# Fitting a minibinder to Prp31

The target is U4/U6 small nuclear ribonucleoprotein Prp31 from Myxobolidae, possibly a single domain of it. Prp31 is a component of the spliceosome. The site consists of the helix that ends this chain, together with neighboring helices and loops.

Target sequence: MSLADELLADFEDLAQDTAADQPSADYEAKNLESELVKAETKKSVFLVAKLLQNPESKAIMDEISKIDIKHLLADIDTEINIVYKFLKDIYNKRFPELESLVTSASEYIQTVHYLGNVTDAVKLDGIDFLPPAIKMVVTVTASTTLGEKLTDEEMVCVNETCQYFFDLMDLKVRFLLIFII

Starting binder, with four helices and 63 residues: SEARKEEIKEILRIIFSNDKDIASYLLGLYKQNPEATVASYLYYMIGDEDVTDAVIEVLKELA

A model of the two together, with the target as the first chain:
Amino acid sequence: MSLADELLADFEDLAQDTAADQPSADYEAKNLESELVKAETKKSVFLVAKLLQNPESKAIMDEISKIDIKHLLADIDTEINIVYKFLKDIYNKRFPELESLVTSASEYIQTVHYLGNVTDAVKLDGIDFLPPAIKMVVTVTASTTLGEKLTDEEMVCVNETCQYFFDLMDLKVRFLLIFII
Amino acid sequence: SEARKEEIKEILRIIFSNDKDIASYLLGLYKQNPEATVASYLYYMIGDEDVTDAVIEVLKELA
């Protein structure tokens, strides 16, 4: 009845316990060794390949793969959030009002990447990845921003941070879509 | 195949409704680049034509 994510650790412990001090017939490691001897005697690969033929083992392998993907996706999301907070701290010097207007991390970072140090109305008019209402508010607010231009060094940091975010998003997309396969 | 693509599209709609940042990112890519360029990039990442086509079709619905 035990399932859940803890089975991954137990599965590895079970493999190591094959050398443990449990000789009883209920101990699967001892039974596996006996079956390997039978497979060699009967010249049958299917006695050795019971793991691959066992539907319970296949279901466990499938579940382990899903758990690995979930942990990786969670690690990516954690890193994305760190990068997003870091970018806001740097870019708030340029356009401090922006983070309250564009609250989606992806939309915020796309906006920062597009604008850079330039927040004039012509540049803002070219945005097509924001909802129109948000674009309107951003455009109006930019004309009265309290922000200051970033230095060239600060802009390098902004651009590197945006690129790292996009790299993390690409990685997340790859894993999400490969999982569908 | 068309049946496989339609099944993938339904899965993608669920994913995009649950992860607005991924949906927004992909939609931004779709709007800022020629469709053929986006399709080539997605195919490079995924390696599956049905998945690539399904993503493009769902992004068209959202655009």

All structures and outcomes here come from prediction and scoring, with no experimental test. Each variant is made from the best design so far, the incumbent, and is compared with it. Its mutations carry forward only if it becomes the new incumbent. Mutations are always in the binder, and residues numbered above 63 belong to the target.

## Helix 1 and the edges of the site

What follows from I to W at position 8, with Q to Y at position 32? I8, in helix 1, rests on the target's I180, while Q32, in helix 2, grazes D128 and F129. The result is a large predicted loss. W8 reaches I180 and I181, and Y32 lies against G126, but the binder shifts and L12, I22 and D48 each lose a contact. Either bulky ring could be displacing it.

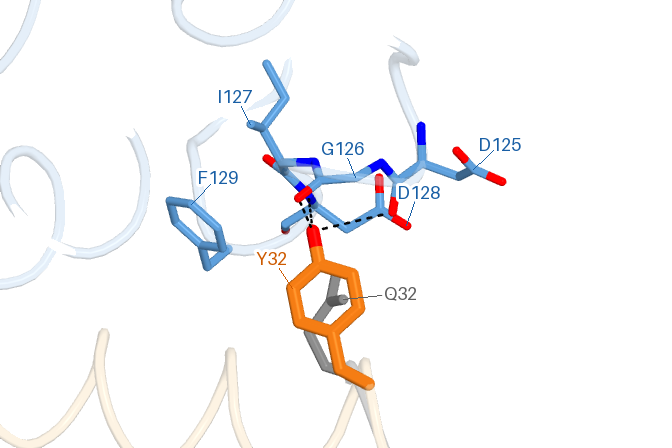
Q to Y at position 32 beside target residues D125 to F129, with the old side chain gray, the new one orange and the target's residues blue. The close-ups each come from a single predicted structure, whose polar contacts are dashed; the text goes by what most predictions agree on, which may be fewer bonds.

How does the binder take I to M at position 11 plus Y to R at position 25? I11 touches I180. Y25, in helix 2, lies against F166, M169, D170 and V173, hydrogen-bonds to D170, and uses its backbone to bond to S106. This variant is far inferior by the score, and the binder cannot be placed reliably. Replacing so well-connected a ring with a flexible, charged chain is the likelier cause, though M11 may contribute.

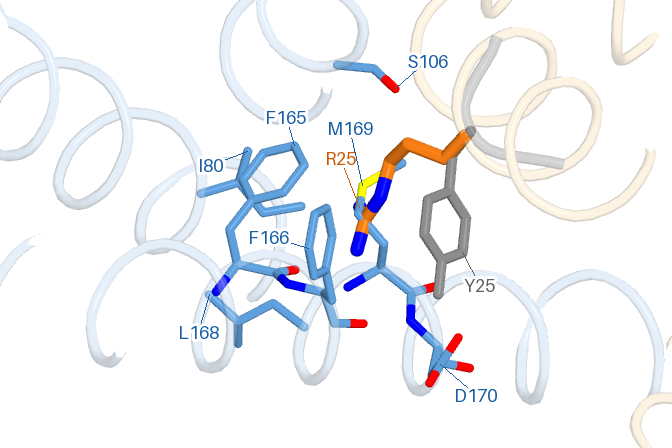
Y to R at position 25, overlaid on the earlier pose near target S106, F166, M169 and D170.

And I to L at position 11 alone, where isoleucine meets I180? It is predicted to be harmless, with no real gain. L11 only brushes I180, which suggests that close packing here matters little.

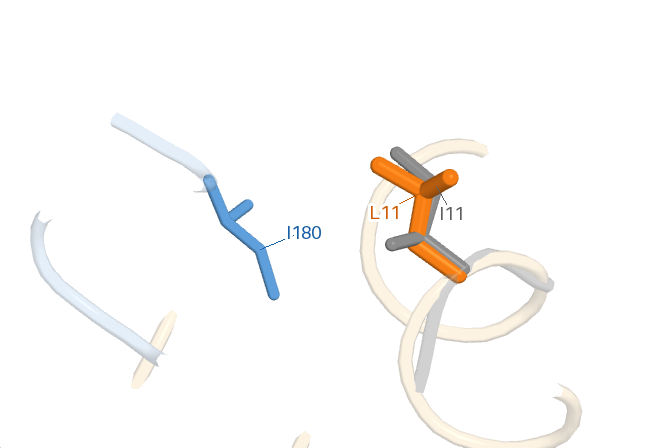
I to L at position 11, with target I180.

What does D to L at position 19 do? D19, in the loop after helix 1, forms a salt bridge with the target's K172. The mutation is predicted to be very harmful. L19 finds L176, but the binder moves. D21 pairs with K172 instead, loses its hydrogen bonds to S104, A105 and S106, and comes near the like-charged D77. The original bridge probably holds the binder in register.

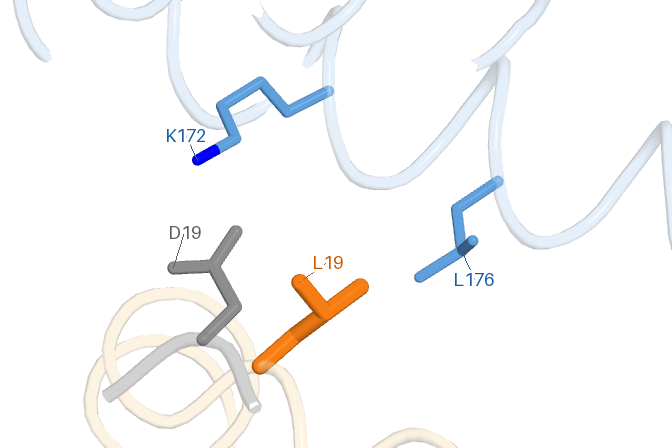
D to L at position 19, with target K172 and L176.

Where do I to V at position 11 and D to S at position 48 lead? I11 contacts I180, and D48, in the loop after helix 3, contacts I181. The score is essentially unchanged. Both smaller residues keep their partners, although I15 leaves I180 and Y25 leaves V173. Neither position seems to need its original side chain.

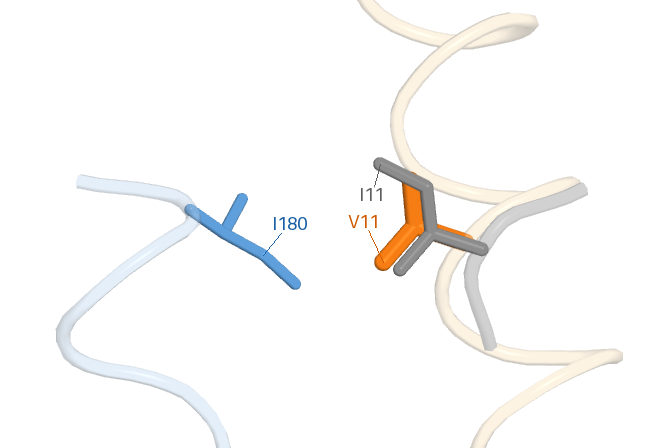
I to V at position 11, with target I180.

## Helix 2 against the target's helices

What comes of I to V at position 22, a helix 2 residue nestled against M169, K172 and L176? The variant is superior by the score and becomes the incumbent. V22 keeps all three partners, while Y25 loses touch with V173. A smaller hydrophobic group may sit more comfortably, but the contacts do not explain the gain.

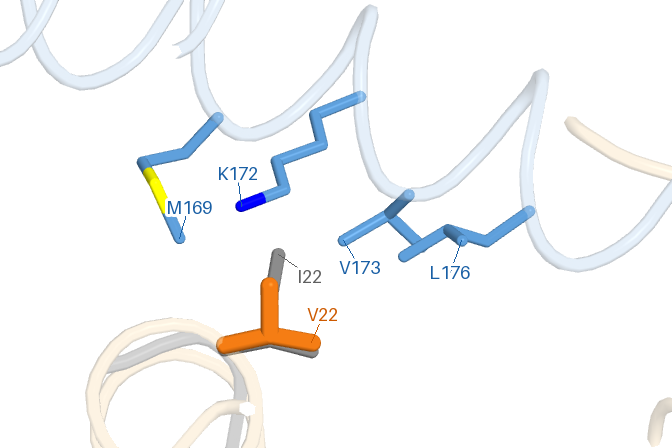
I to V at position 22, among target M169, K172, V173 and L176.

How does Y to N at position 25 compare? The tyrosine now lies against F166, M169 and D170, with hydrogen bonds to D170 and S106. The predicted loss is large, and no dependable pose emerges. Asparagine can hydrogen-bond, but it probably lacks the reach and broad nonpolar face this spot requires. As a lone mutation, it shows that losing Y25 is enough to undo the modelled complex.

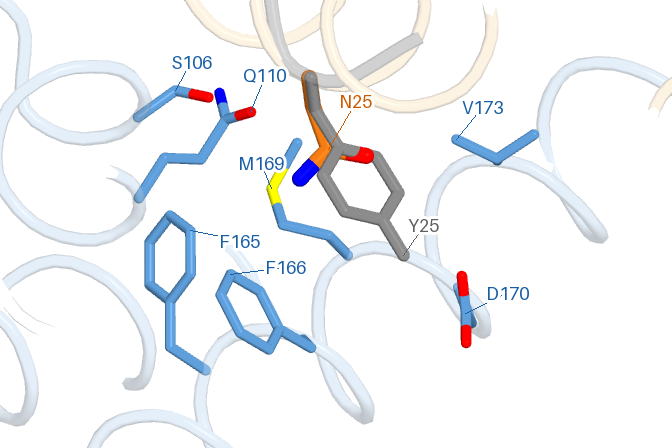
Y to N at position 25, overlaid on the earlier pose near target F166, M169, D170 and V173.

What about Y to D at position 25, with L to I at position 26? Y25 has the contacts just described, and L26 rests on V173. The pair is predicted to be very harmful, leaving the binder's placement uncertain. Aspartate removes the ring and would put negative charge near the target's D170. The effect of I26 cannot be separated out.

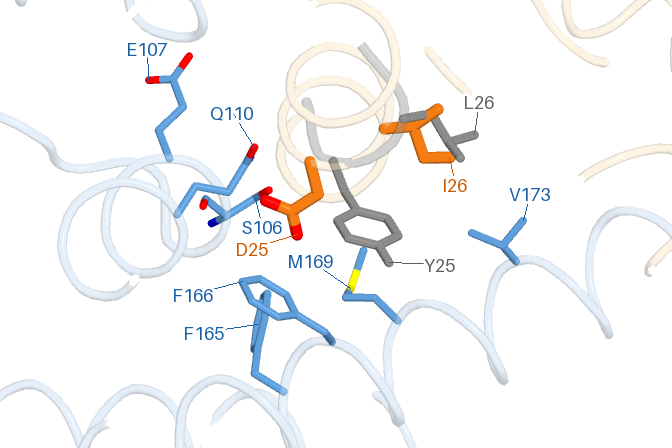
Y to D at position 25 and L to I at position 26, overlaid on the earlier pose near target S106, F166, M169 and V173.

How do I to L at position 11 and Y to L at position 25 fare together? I11 touches I180, and Y25 spans F166, M169 and D170. By the score the variant is much inferior, and it has no trustworthy pose. L11 alone is neutral in the starting design, so suspicion falls on L25. Hydrophobic character is apparently insufficient without tyrosine's flat ring or hydroxyl.

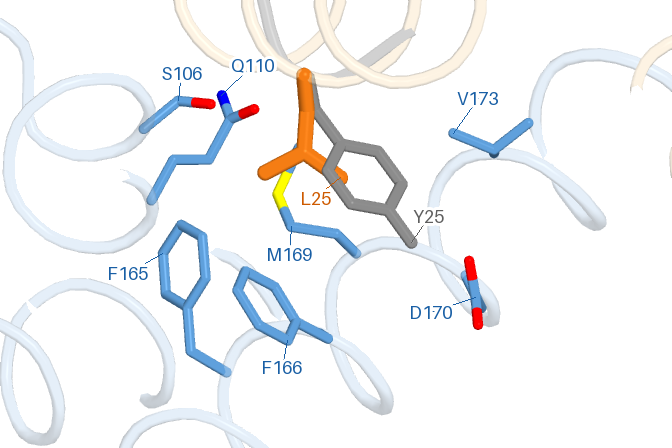
Y to L at position 25, overlaid on the earlier pose near target F166, M169, D170 and V173.

## The target's terminal helix and chain end

What is the effect of I to F at position 8 with S to E at position 17? I8 sits on I180, and S17, also in helix 1, has no lasting target contact. There is a predicted gain, and both mutations enter the incumbent. F8 covers I180 and I181, while E17 stays clear of the target. I15 slips off I180 and Q32 off F129. Wider hydrophobic cover is a plausible reason, but neither mutation is tested alone. W8 reaches the same two residues in a losing variant, so ring size or its partner Y32 may account for the difference.

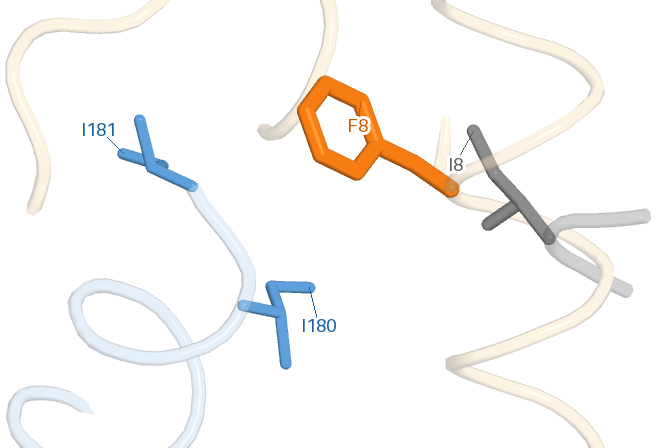
I to F at position 8, with target I180 and I181.

What happens with R to K at position 4 and V to E at position 51? R4 skims I181, and V51, in helix 4, lies against L177 and I181. The combination is predicted to be harmful. K4 has no stable contact, E51 keeps only I181, and F8 loses I181, although I15, Q32 and M45 gain contacts. A carboxylate probably suits this hydrophobic patch poorly, but K4 may share the blame.

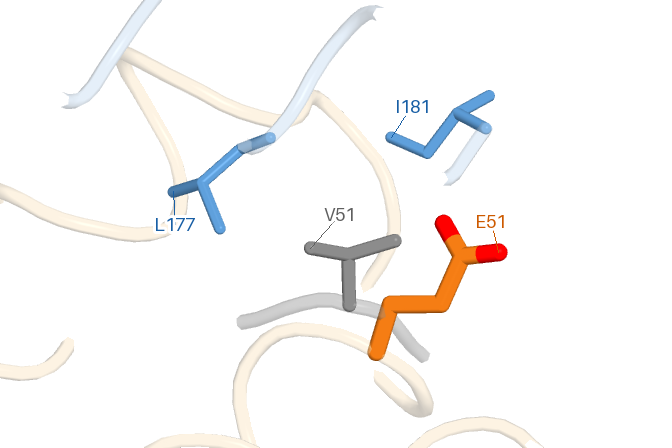
V to E at position 51, with target L177 and I181.

How do A to E at position 3 and Y to K at position 41 play out? A3 makes no regular contact, while Y41, in helix 3, leans on D170 and hydrogen-bonds to it. The variant is level with the incumbent by the score. E3 remains off the target, K41 forms a salt bridge with D170, and M45 also meets D170. One polar interaction seems to stand in for the other.

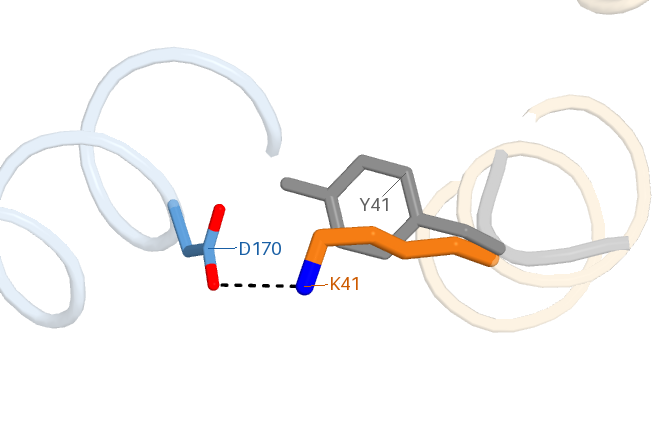
Y to K at position 41, with target D170.

What results from Y to A at position 25 alongside D to S at position 48? Y25 contacts F166 and M169 and hydrogen-bonds to D170 and S106, while D48 touches I181. A large predicted loss follows, with no settled pose. S48 is tolerated in an earlier variant, so the space left by removing the ring is the probable cause.

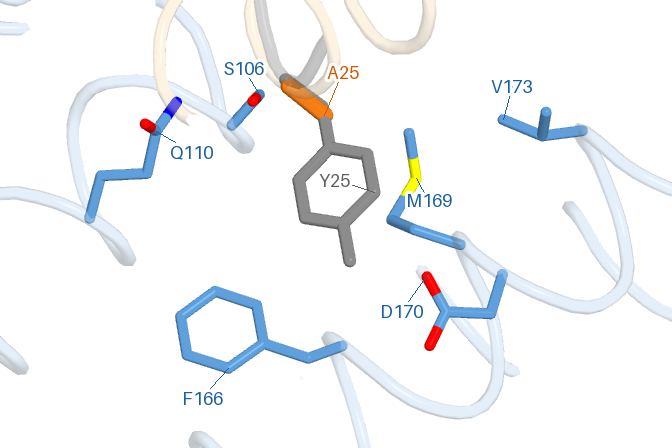
Y to A at position 25, overlaid on the earlier pose near target F166, M169, D170 and V173.

How does the interface respond to L to Q at position 12, where helix 1 presses leucine onto I180? The variant is far inferior by the score. Q12 holds no steady contact, F8 loses both I180 and I181, and S24 loses a hydrogen bond to S106. New contacts from I14, Y25 and M45 do not compensate. The leucine likely supports the whole hydrophobic cluster, which a polar amide cannot do.

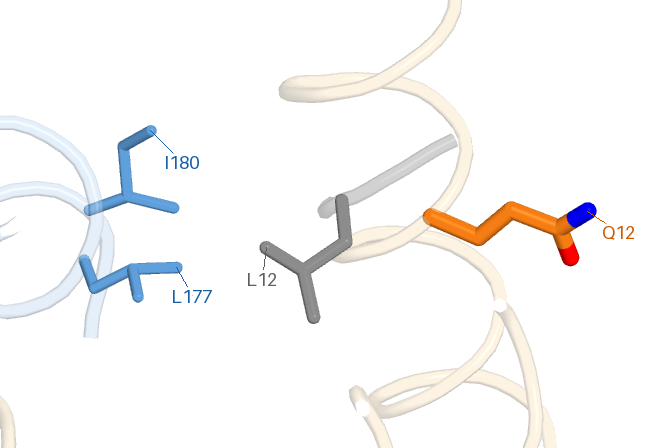
L to Q at position 12, with target L177 and I180.

## Helix 2 beside the target's loops

What does D to N at position 21 bring? D21, at the start of helix 2, hydrogen-bonds to S104 and the backbones of A105 and S106, and lies against the latter two. The outcome is a predicted loss. N21 keeps S104 and S106 but loses A105, while V22 leaves L176 and Y25 regains packing against D170. The amide may weaken the polar network while offering nothing in its place.

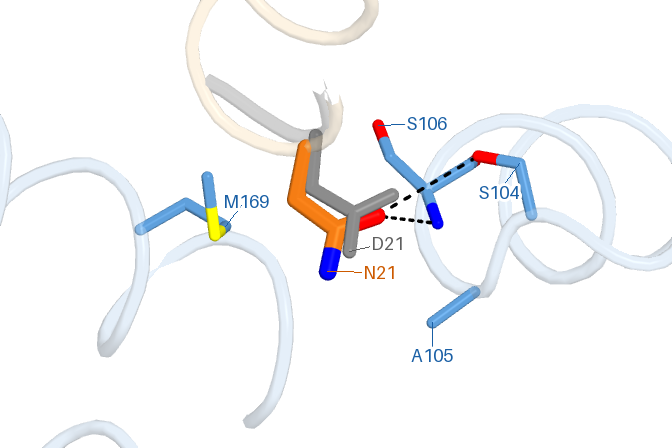
D to N at position 21, with target S104, A105, S106 and M169.

And D to L at position 21, with I to V at position 46? D21 holds that same network, and I46, in helix 3, rests on L177. The pair is predicted to be helpful, and this variant takes over as the incumbent. L21 trades the hydrogen bonds for packing against I80, S106 and M169, while V46 touches L177, I178 and I181. K31 meets F129 and Q32 bonds to the G126 and D128 backbones, although V22 loses M169 and S24 loses its bonds to S106 and Q110. Unlike asparagine, leucine may repay the lost bonds with hydrophobic contact, but V46 could equally supply the gain.

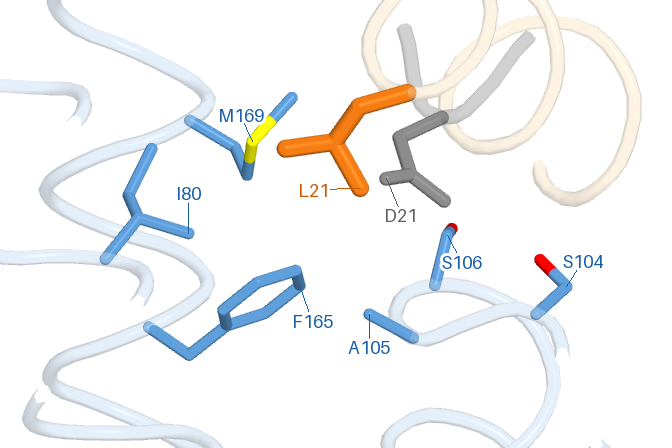
D to L at position 21, with target I80, S104, A105, S106 and M169.

What follows from K to R at position 31 and Q to N at position 32? K31 lies on F129, and Q32 contacts D128 and F129 while hydrogen-bonding to the backbones of G126, D128 and F129. This variant is inferior by the score. R31 moves to D128, which N32 hardly reaches, and Y25 loses F166 and its bond to S106. Asparagine is probably too short to grip the loop, though R31 may also matter.

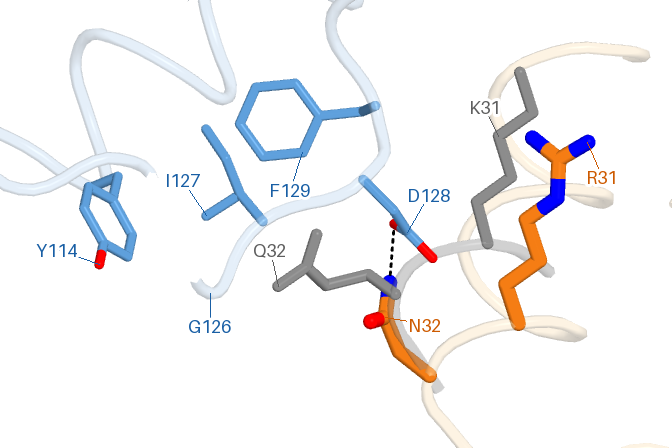
K to R at position 31 and Q to N at position 32, with target Y114 and G126 to F129.

## What the site asks of a binder

The best design carries F8, E17, L21, V22 and V46. It is far superior to the start by the score, and its interface is predicted with confidence.

Final sequence: SEARKEEFKEILRIIFENDKLVASYLLGLYKQNPEATVASYLYYMVGDEDVTDAVIEVLKELA

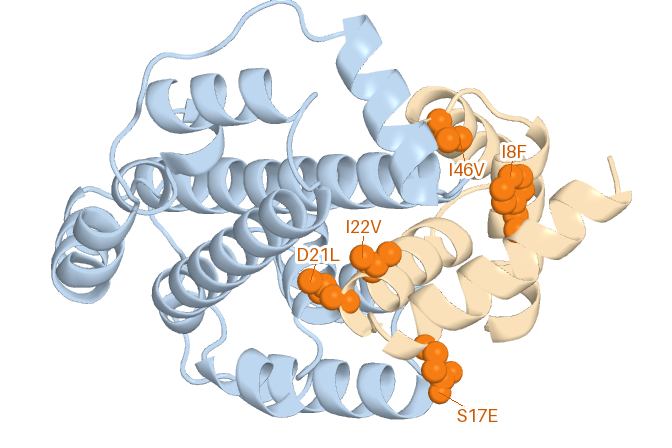
The final complex, with the target pale blue, the binder pale orange and the side chains that differ from the start as orange spheres.

The predictions favor tyrosine at binder position 25, lying across the target's F166, M169 and V173 and hydrogen-bonding to D170. They also favor an acid at position 19 to pair with K172, and a compact valine at position 22 against K172 and L176.

The target's hydrophobic end, L177 to I181, is best matched in these models by nonpolar side chains: L12 above all, with F8, V46 and V51 supported by paired mutations. The same caveat applies to L21 against I80 and M169, and to Q32 reaching the backbone of the G126 to F129 loop. Positions 11, 41 and 48 appear more forgiving.

The predictions argue against replacing Y25, removing the charge at position 19, making position 12 polar or putting asparagine at position 21. Less certainly, they disfavor an acid at position 51, a shorter amide at position 32, and the combination of W8 with Y32.